# Side-chain changes in a nanobody against a YlxR family protein

The target is a YlxR family protein from the Terrabacteria group.

Target sequence: MAPRTGPERTCVGCRTSGSKLDLIRIVRTPHGEVRVDATGRAPGRGAYVHADRACATAAIAHGSLARSLRVGLRAEEAARLGNEIEREIERDVRR

Starting nanobody, numbered sequentially rather than by an antibody scheme: EVQVVESGGGLVQPGGSLRLSCAASGFTFDPIDNSIAWYRQAPGNQHERVAIIISGVPPSYPDSVKGRFTISRDNAKNTGYLQMNSLKSEDTAVYYCARGVRDKVPGELIQYWGQGTQVTVSS

Modelled complex:
Amino acid sequence: MAPRTGPERTCVGCRTSGSKLDLIRIVRTPHGEVRVDATGRAPGRGAYVHADRACATAAIAHGSLARSLRVGLRAEEAARLGNEIEREIERDVRR
Amino acid sequence: EVQVVESGGGLVQPGGSLRLSCAASGFTFDPIDNSIAWYRQAPGNQHERVAIIISGVPPSYPDSVKGRFTISRDNAKNTGYLQMNSLKSEDTAVYYCARGVRDKVPGELIQYWGQGTQVTVSS
């Protein structure tokens, strides 16, 4: 029986649920830019990834994040996004 | 029917070890890839993920268990494992295995959870 929690989102990296507080929102903005949404309220199509290096790596390498956001990511963009997610993970861990 | 069953919990003294198993049946994945995550929940606390293994990616652990816990998998047996060493009283919790699976239907993410196995670390 899965633990009951508040509002949940499914991580596109590992495909298991987490609280929104445990997840990083990635957004494709109306102008097509893909980036970390630290506020959780940026306009655009969103997808969620656990604040965890394995989930972030899988979400990018397996194409799950691009597919969920319905966007193509060039290798350069994917690397930049991965670094941005990594920085957000490090910020969350140090709290 | 899909089943995920944890086993291997029990009572152990501080500093001891336990190995949890997560056996799954009733489904086939293609690729054989699915994620295996271990979560724990102590009374009065929110659940915490303590290990994750995803195909093609090094496993990951929070700092609270890093160096003490090791996740592994045996794909032929469709079973995941959590080796827990140097156990502390704060590791006492119900441990749950979760399996994340992508359905062939685009955009659907499916997860299965076991019923949990109790781990108690006490003098």
């Amino acid at each position: 029986m899965a633990p009951r929690t508040g509002p949940e989102r499914t991580c596109v990296g590992c495909r298991t649920s987490g609280s929104k507080l445990d997840l990083i929102r990635i957004v494709r903005t109306p102008h097509g830019e893909v980036r970390v949404d630290a506020t959780g309220r940026a306009p655009g199509r969103g997808a969620y990834v656990h604040a965890d290096r394995a989930c972030a790596t899988a979400a990018i390498a397996h194409g799950s994040l691009a597919r969920s956001l319905r966007v193509g990511l060039r290798a350069e963009e994917a690397a930049r996004l991965g670094n941005e997610i990594e920085r957000e993970i490090e910020r969350d861990v140090r709290r | 029917e899909v089943q995920v069953v944890e086993s291997g919990g029990g009572l152990v003294q501080p500093g001891g070890s336990l190995r949890l198993s997560c056996a799954a049946s009733g489904f086939t994945f293609d690729p054989i890839d699915n994620s295996i995550a271990w979560y724990r929940q102590a009374p009065g606390n929110q659940h915490e993920r303590v290990a994750i293994i995803i195909s093609g990616v090094p496993p990951s652990y929070p700092d609270s268990v890093k160096g003490r816990f090791t996740i592994s998998r045996d794909n032929a047996k469709n079973t995941g494992y959590l080796q827990m060493n140097s156990l502390k009283s704060e590791d006492t919790a119900v441990y749950y295995c979760a399996r994340g699976v992508r359905d062939k239907v685009p955009g659907e993410l499916i997860q299965y959870w076991g019923q949990g196995t109790q781990v108690t670390v006490s003098s």

All structures and binding effects described here are computed predictions, not laboratory measurements.

## I54V

With I54V, the binder is predicted to bind about as strongly as the starting design, our initial baseline. Its CDR2 residue Ile54 rests against target Cys14, Cys55 and Ala58. Valine, one carbon smaller, loses Cys55 but keeps the other two, which apparently provides enough hydrophobic contact. The baseline keeps isoleucine.

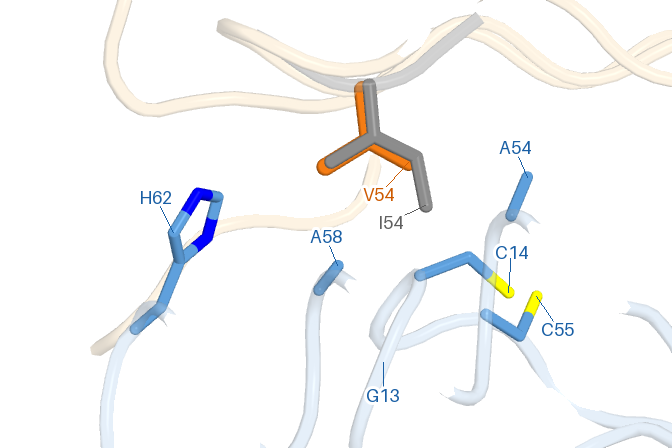
I54V, with the old side chain gray, the new one orange, and target residues including Cys14, Cys55 and Ala58 blue. Each close-up shows one of several predicted models, with close polar atoms joined by dashes; only those that persist from model to model count as bonds in the text.

## R102W+Q111Y

R102W+Q111Y is flagged for a large predicted affinity loss and is dropped. In the binder's CDR3, Arg102 lies near the like charges of target Arg15 and Arg67, while Gln111 touches target Thr16 and hydrogen-bonds to Ser17. The variant has no reliable pose. Losing those hydrogen bonds or fitting two aromatic rings may cost more than removing the repulsion gains.

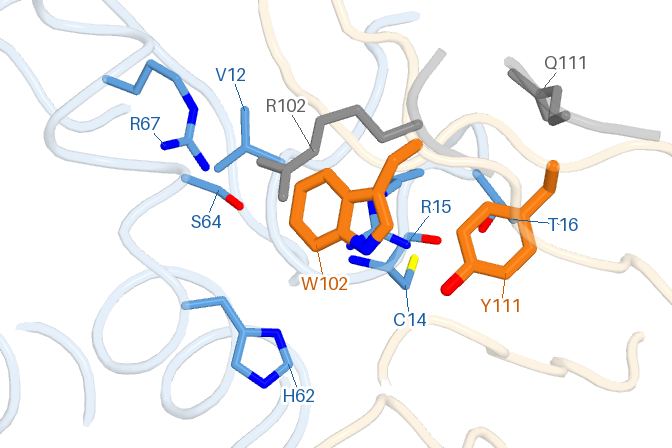
R102W+Q111Y overlaid on the baseline pose, near target Arg15, Thr16 and Arg67.

## S35D

S35D is expected to make binding far weaker than the baseline's, so serine stays. In CDR1, binder Ser35 fits against target Cys14 and hydrogen-bonds to its backbone. The variant cannot be placed confidently, plausibly because aspartate is costly to bury without a compensating charge.

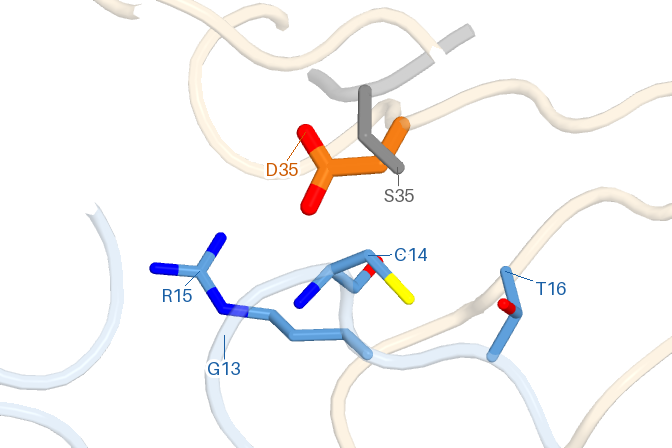
S35D beside target Gly13, Cys14, Arg15 and Thr16.

## I54Y+G100M

The I54Y+G100M variant binds far more weakly than the baseline in the prediction and is set aside. Binder Ile54 covers the patch around target Ala58, and Gly100 in CDR3 just grazes the target's Cys14–Thr16 stretch. Either larger replacement could crowd the interface, but no dependable pose emerges to show which.

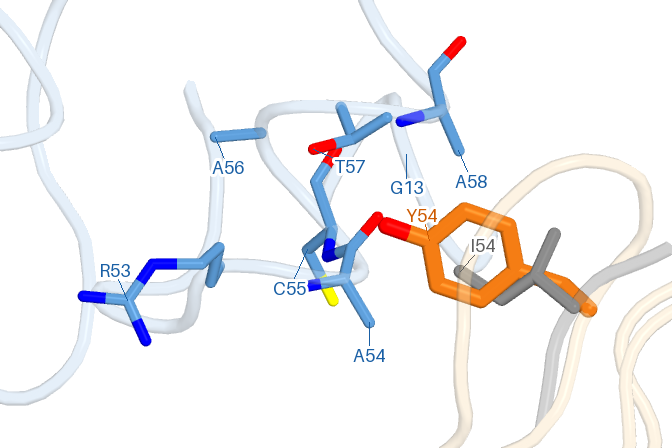
I54Y overlaid on the baseline pose, near target Ala54, Cys55 and Ala58.

## S35R

For S35R, the prediction flags a steep fall in affinity, and the baseline stands. The binder's small hydroxyl group at target Cys14 gives way to a long, positive side chain whose contacts are uncertain. Since both charges fare badly here, the likely requirement is a small, neutral residue.

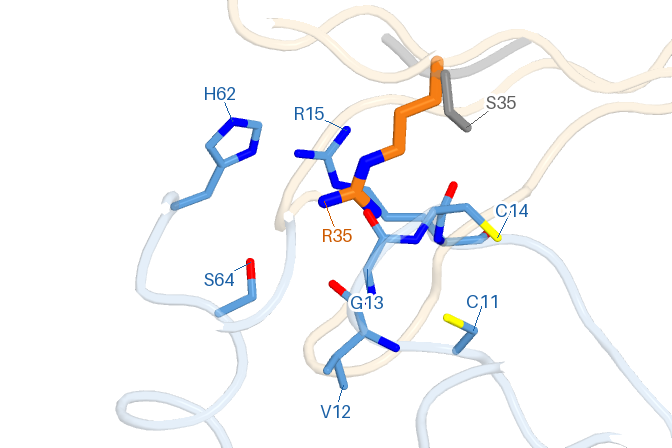
S35R overlaid on the baseline pose, near target Cys14, Arg15 and His62.

## S35D+G100R

S35D+G100R is predicted to leave the binder much less able to bind, and is not kept. It repeats the unfavorable aspartate beside target Cys14 and adds a bulky positive residue near target Arg15. No convincing complex results. S35D already does this alone, so the pair says little about G100R.

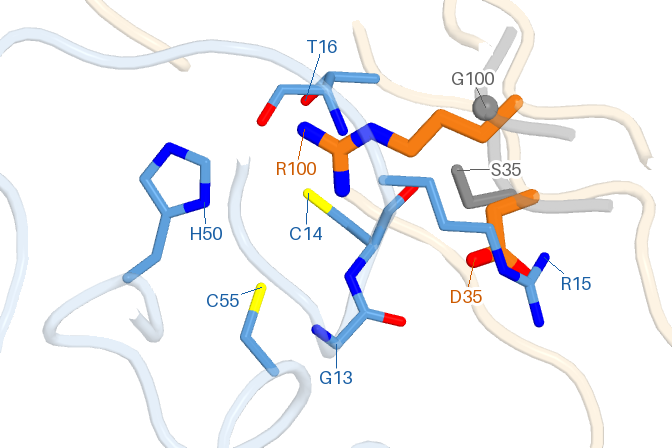
S35D+G100R overlaid on the baseline pose, near target Cys14, Arg15 and Thr16.

## I52Y+G100Q

With I52Y+G100Q, modelled binding is far weaker than the baseline's, and neither change is retained. Binder Ile52 in CDR2 leans on target Cys14, which binder Gly100 also skims. Enlarging both may leave too little room for that cysteine, although the new arrangement is too uncertain to confirm this.

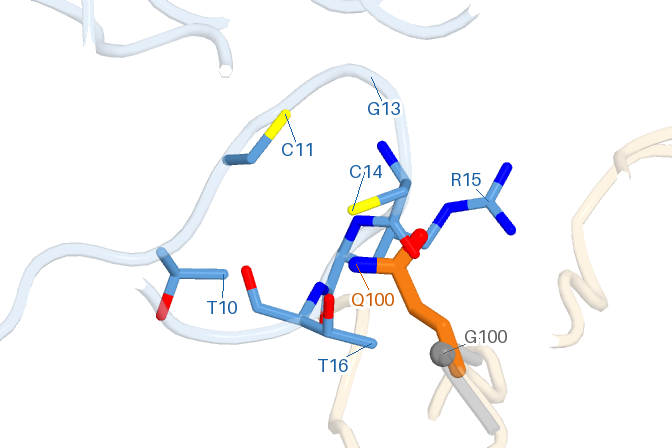
G100Q overlaid on the baseline pose, near target Cys14, Arg15 and Thr16.

## D33E+V57Y

D33E+V57Y signals a large computed loss of affinity and is discarded. Binder Asp33 in CDR1 forms a salt bridge with target Arg15, while Val57 in CDR2 nestles against the target's helical Ala54, Thr57 and Ala58. Glutamate keeps the charge but lengthens its reach, and tyrosine adds considerable bulk. Either could explain why the variant lacks a well-defined pose.

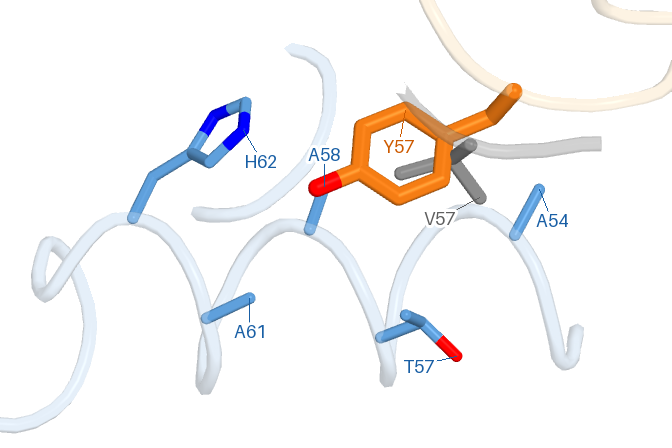
V57Y beside target Ala54, Thr57 and Ala58.

## N34W+G100L

N34W+G100L is expected to weaken binding sharply, leaving the baseline in place. Binder Asn34 in CDR1 has no consistent target contact, so tryptophan there might disturb the loop's own shape. Leucine adds bulk where binder Gly100 approaches target Cys14–Thr16. With no trustworthy pose, both explanations remain open.

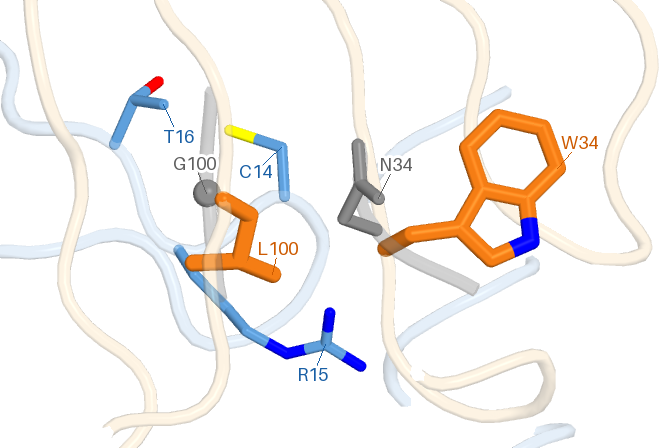
N34W+G100L overlaid on the baseline pose, near target Cys14, Arg15 and Thr16.

## S35F+Q111T

The S35F+Q111T variant is predicted to bind much more weakly than the baseline and is dropped. Its placement is uncertain, but both changes threaten hydrogen bonds. Phenylalanine lacks the hydroxyl that binder Ser35 offers target Cys14, and threonine may be too short to reach target Ser17 as binder Gln111 does.

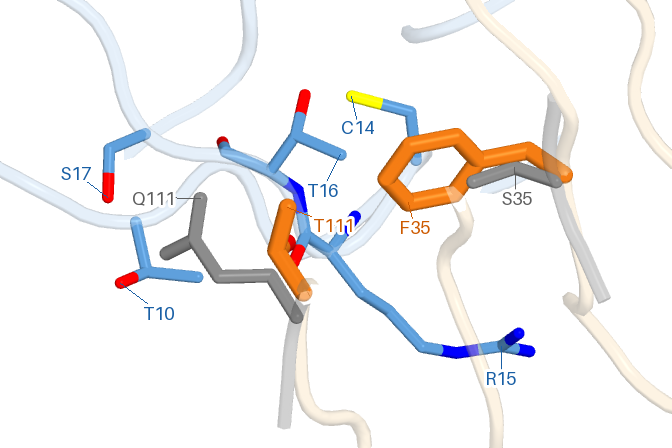
S35F+Q111T overlaid on the baseline pose, near target Cys14, Thr16 and Ser17.

## V101G+P106T

V101G+P106T is flagged for a predicted affinity gain and becomes the new baseline. Both changes lie in the binder's CDR3. Val101 only brushes target Arg15, and glycine brushes both Arg15 and Cys14. Binder position 106 makes no steady contact before or after.

Elsewhere, binder Tyr96 loses its contact with target Pro3, and binder Leu109 with target Val12. These contacts do not explain the gain. The loop may adopt a more comfortable shape, but neither change can be credited alone.

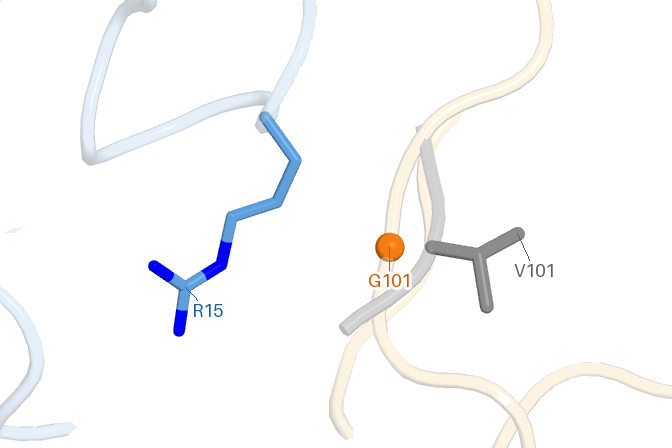
V101G beside target Arg15.

## S60Y+G101Y

S60Y+G101Y leaves predicted binding about level with the new baseline and is not adopted. In CDR2, binder Ser60 hydrogen-bonds to target Asp52, whereas tyrosine lies against it. Binder Tyr101 only skims target Arg15.

Binder Tyr39 and Ala98 gain packing against target Thr16, as does binder Arg102 against target Arg67, while binder Ile54 loses its contact with target Ala54. These shifts may cancel. In this pairing, at least, position 101 accepts a large ring.

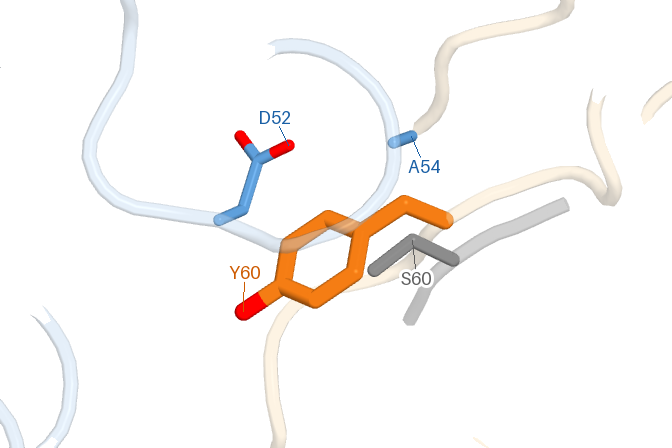
S60Y beside target Asp52 and Ala54.

## G100D+G101I

With G100D+G101I, computed binding is far weaker than the baseline's, so both glycines stay. They lightly touch target Cys14 and Arg15, and their replacements yield no reliable pose. Aspartate might seem a good partner for that arginine, but a salt bridge needs room and suitable geometry. Given the tolerance of Tyr101, G100D is the likelier cause, though it is not isolated.

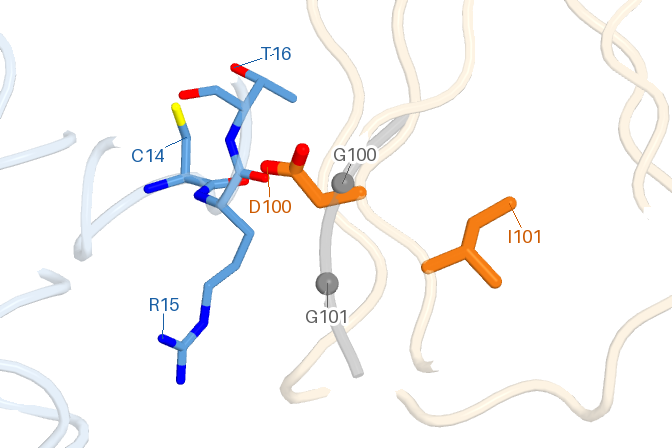
G100D+G101I overlaid on the baseline pose, near target Cys14, Arg15 and Thr16.

## I54Q

I54Q draws a flag for a large predicted drop in affinity and is rejected. In this baseline, binder Ile54 contacts target Cys14, Ala54, Cys55 and Ala58. The glutamine variant has no clear placement. Its amide probably gives up water without finding good hydrogen-bond partners on this largely nonpolar patch, a penalty valine avoids.

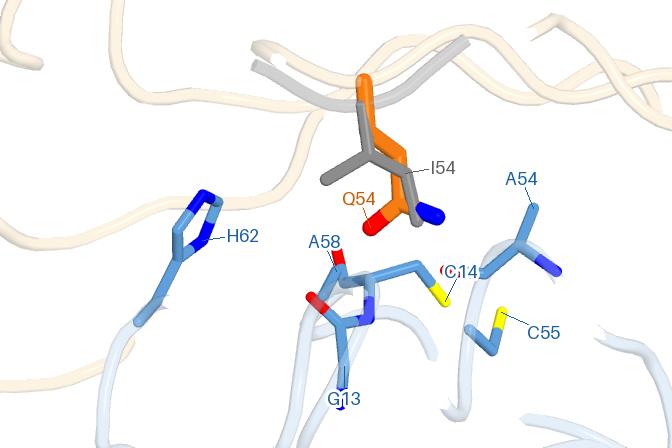
I54Q among target Cys14, Ala54, Cys55 and Ala58.

## I54V+G100W

I54V+G100W is expected to make the binder far less effective at binding and is not carried forward. Its contacts cannot be assigned confidently. Because I54V alone is neutral in the starting design, suspicion falls on tryptophan, which probably cannot fit where binder Gly100 meets target Cys14–Thr16.

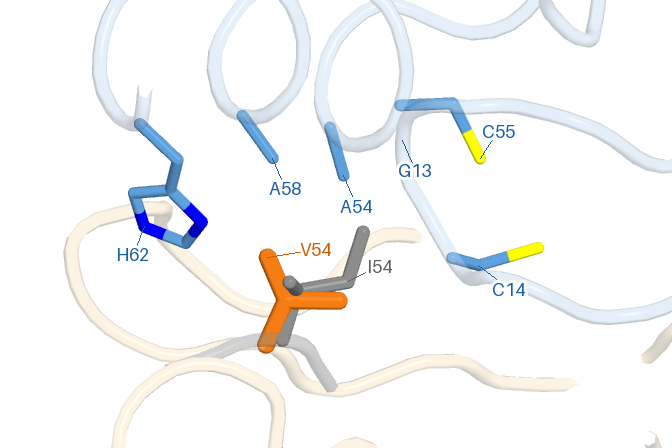
I54V overlaid on the baseline pose, near target Cys14, Cys55 and Ala58.

## A98Y+Q111S

The A98Y+Q111S variant is modelled as binding much more weakly, and the baseline holds. In CDR3, binder Ala98 grazes target Thr16, while binder Gln111 rests on that threonine and hydrogen-bonds to target Ser17. Tyrosine may overfill the space and serine may fall short of its partner, but no dependable pose separates these effects.

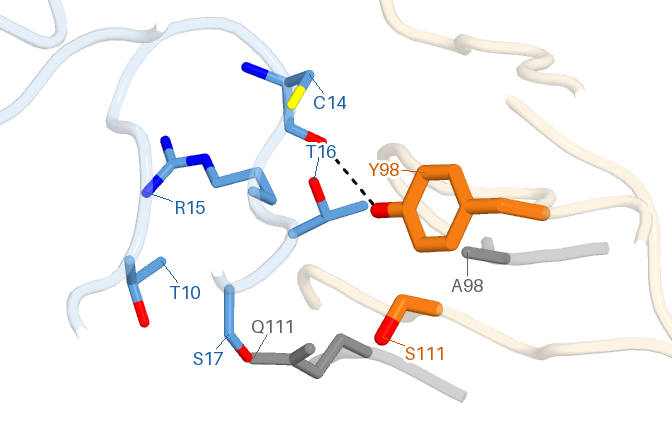
A98Y+Q111S beside target Arg15, Thr16 and Ser17.

## L109P

For L109P, the prediction flags an affinity gain, and the change is kept. Binder Leu109 in CDR3 presses against target Arg15, which proline only just reaches. Reduced contact does not itself explain the improvement. Proline restricts the backbone and may help hold the loop in a shape suited to binding.

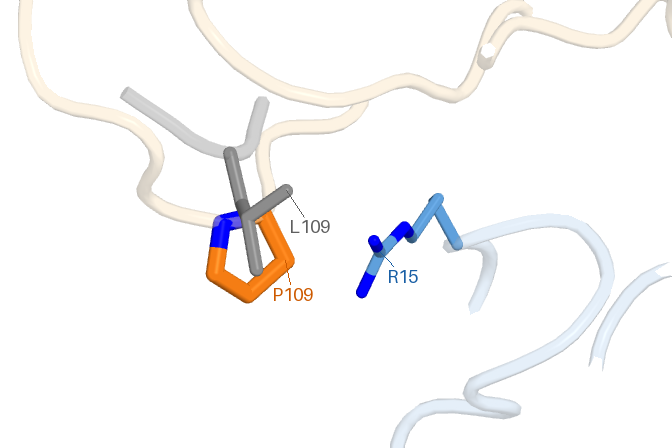
L109P beside target Arg15.

## What this target wants from a binder

The best design overall carries V101G+P106T+L109P and is predicted to bind far better than the start.

Final sequence: EVQVVESGGGLVQPGGSLRLSCAASGFTFDPIDNSIAWYRQAPGNQHERVAIIISGVPPSYPDSVKGRFTISRDNAKNTGYLQMNSLKSEDTAVYYCARGGRDKVTGEPIQYWGQGTQVTVSS

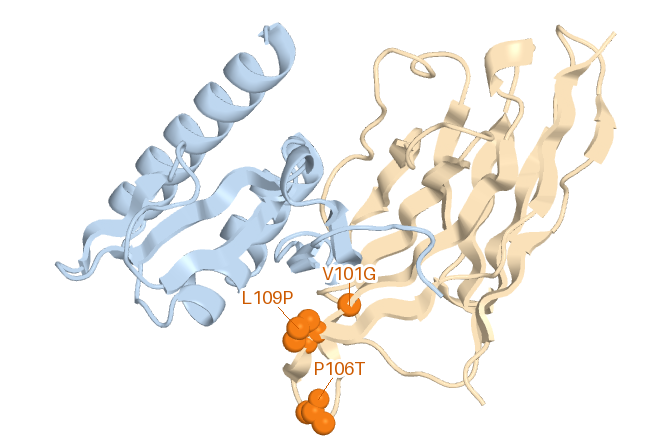
The final complex, with the target pale blue, the binder pale orange, and side chains that differ from the start as orange spheres.

The predictions favor a close fit around target Cys14 and the neighboring helix. On the binder, this means small, neutral Ser35, a compact hydrophobic isoleucine or valine at 54, and Val57 against the helix.

They also favor keeping the surrounding polar contacts. Binder Asp33 pairs with target Arg15 and Arg67, binder Arg49 and Ser60 engage target Asp52, and binder Gln111 hydrogen-bonds to target Ser17. The binder's framework residues His47, Tyr96 and Trp113 cover the target's N-terminus, although they, like Arg49, are never varied.

The predictions argue against charge at binder position 35, a polar amide at 54, and probably any sizable side chain at 100, where every variant fares badly but always carries a second change. The predicted gains come instead from CDR3 changes that leave little direct target contact, perhaps through loop shape.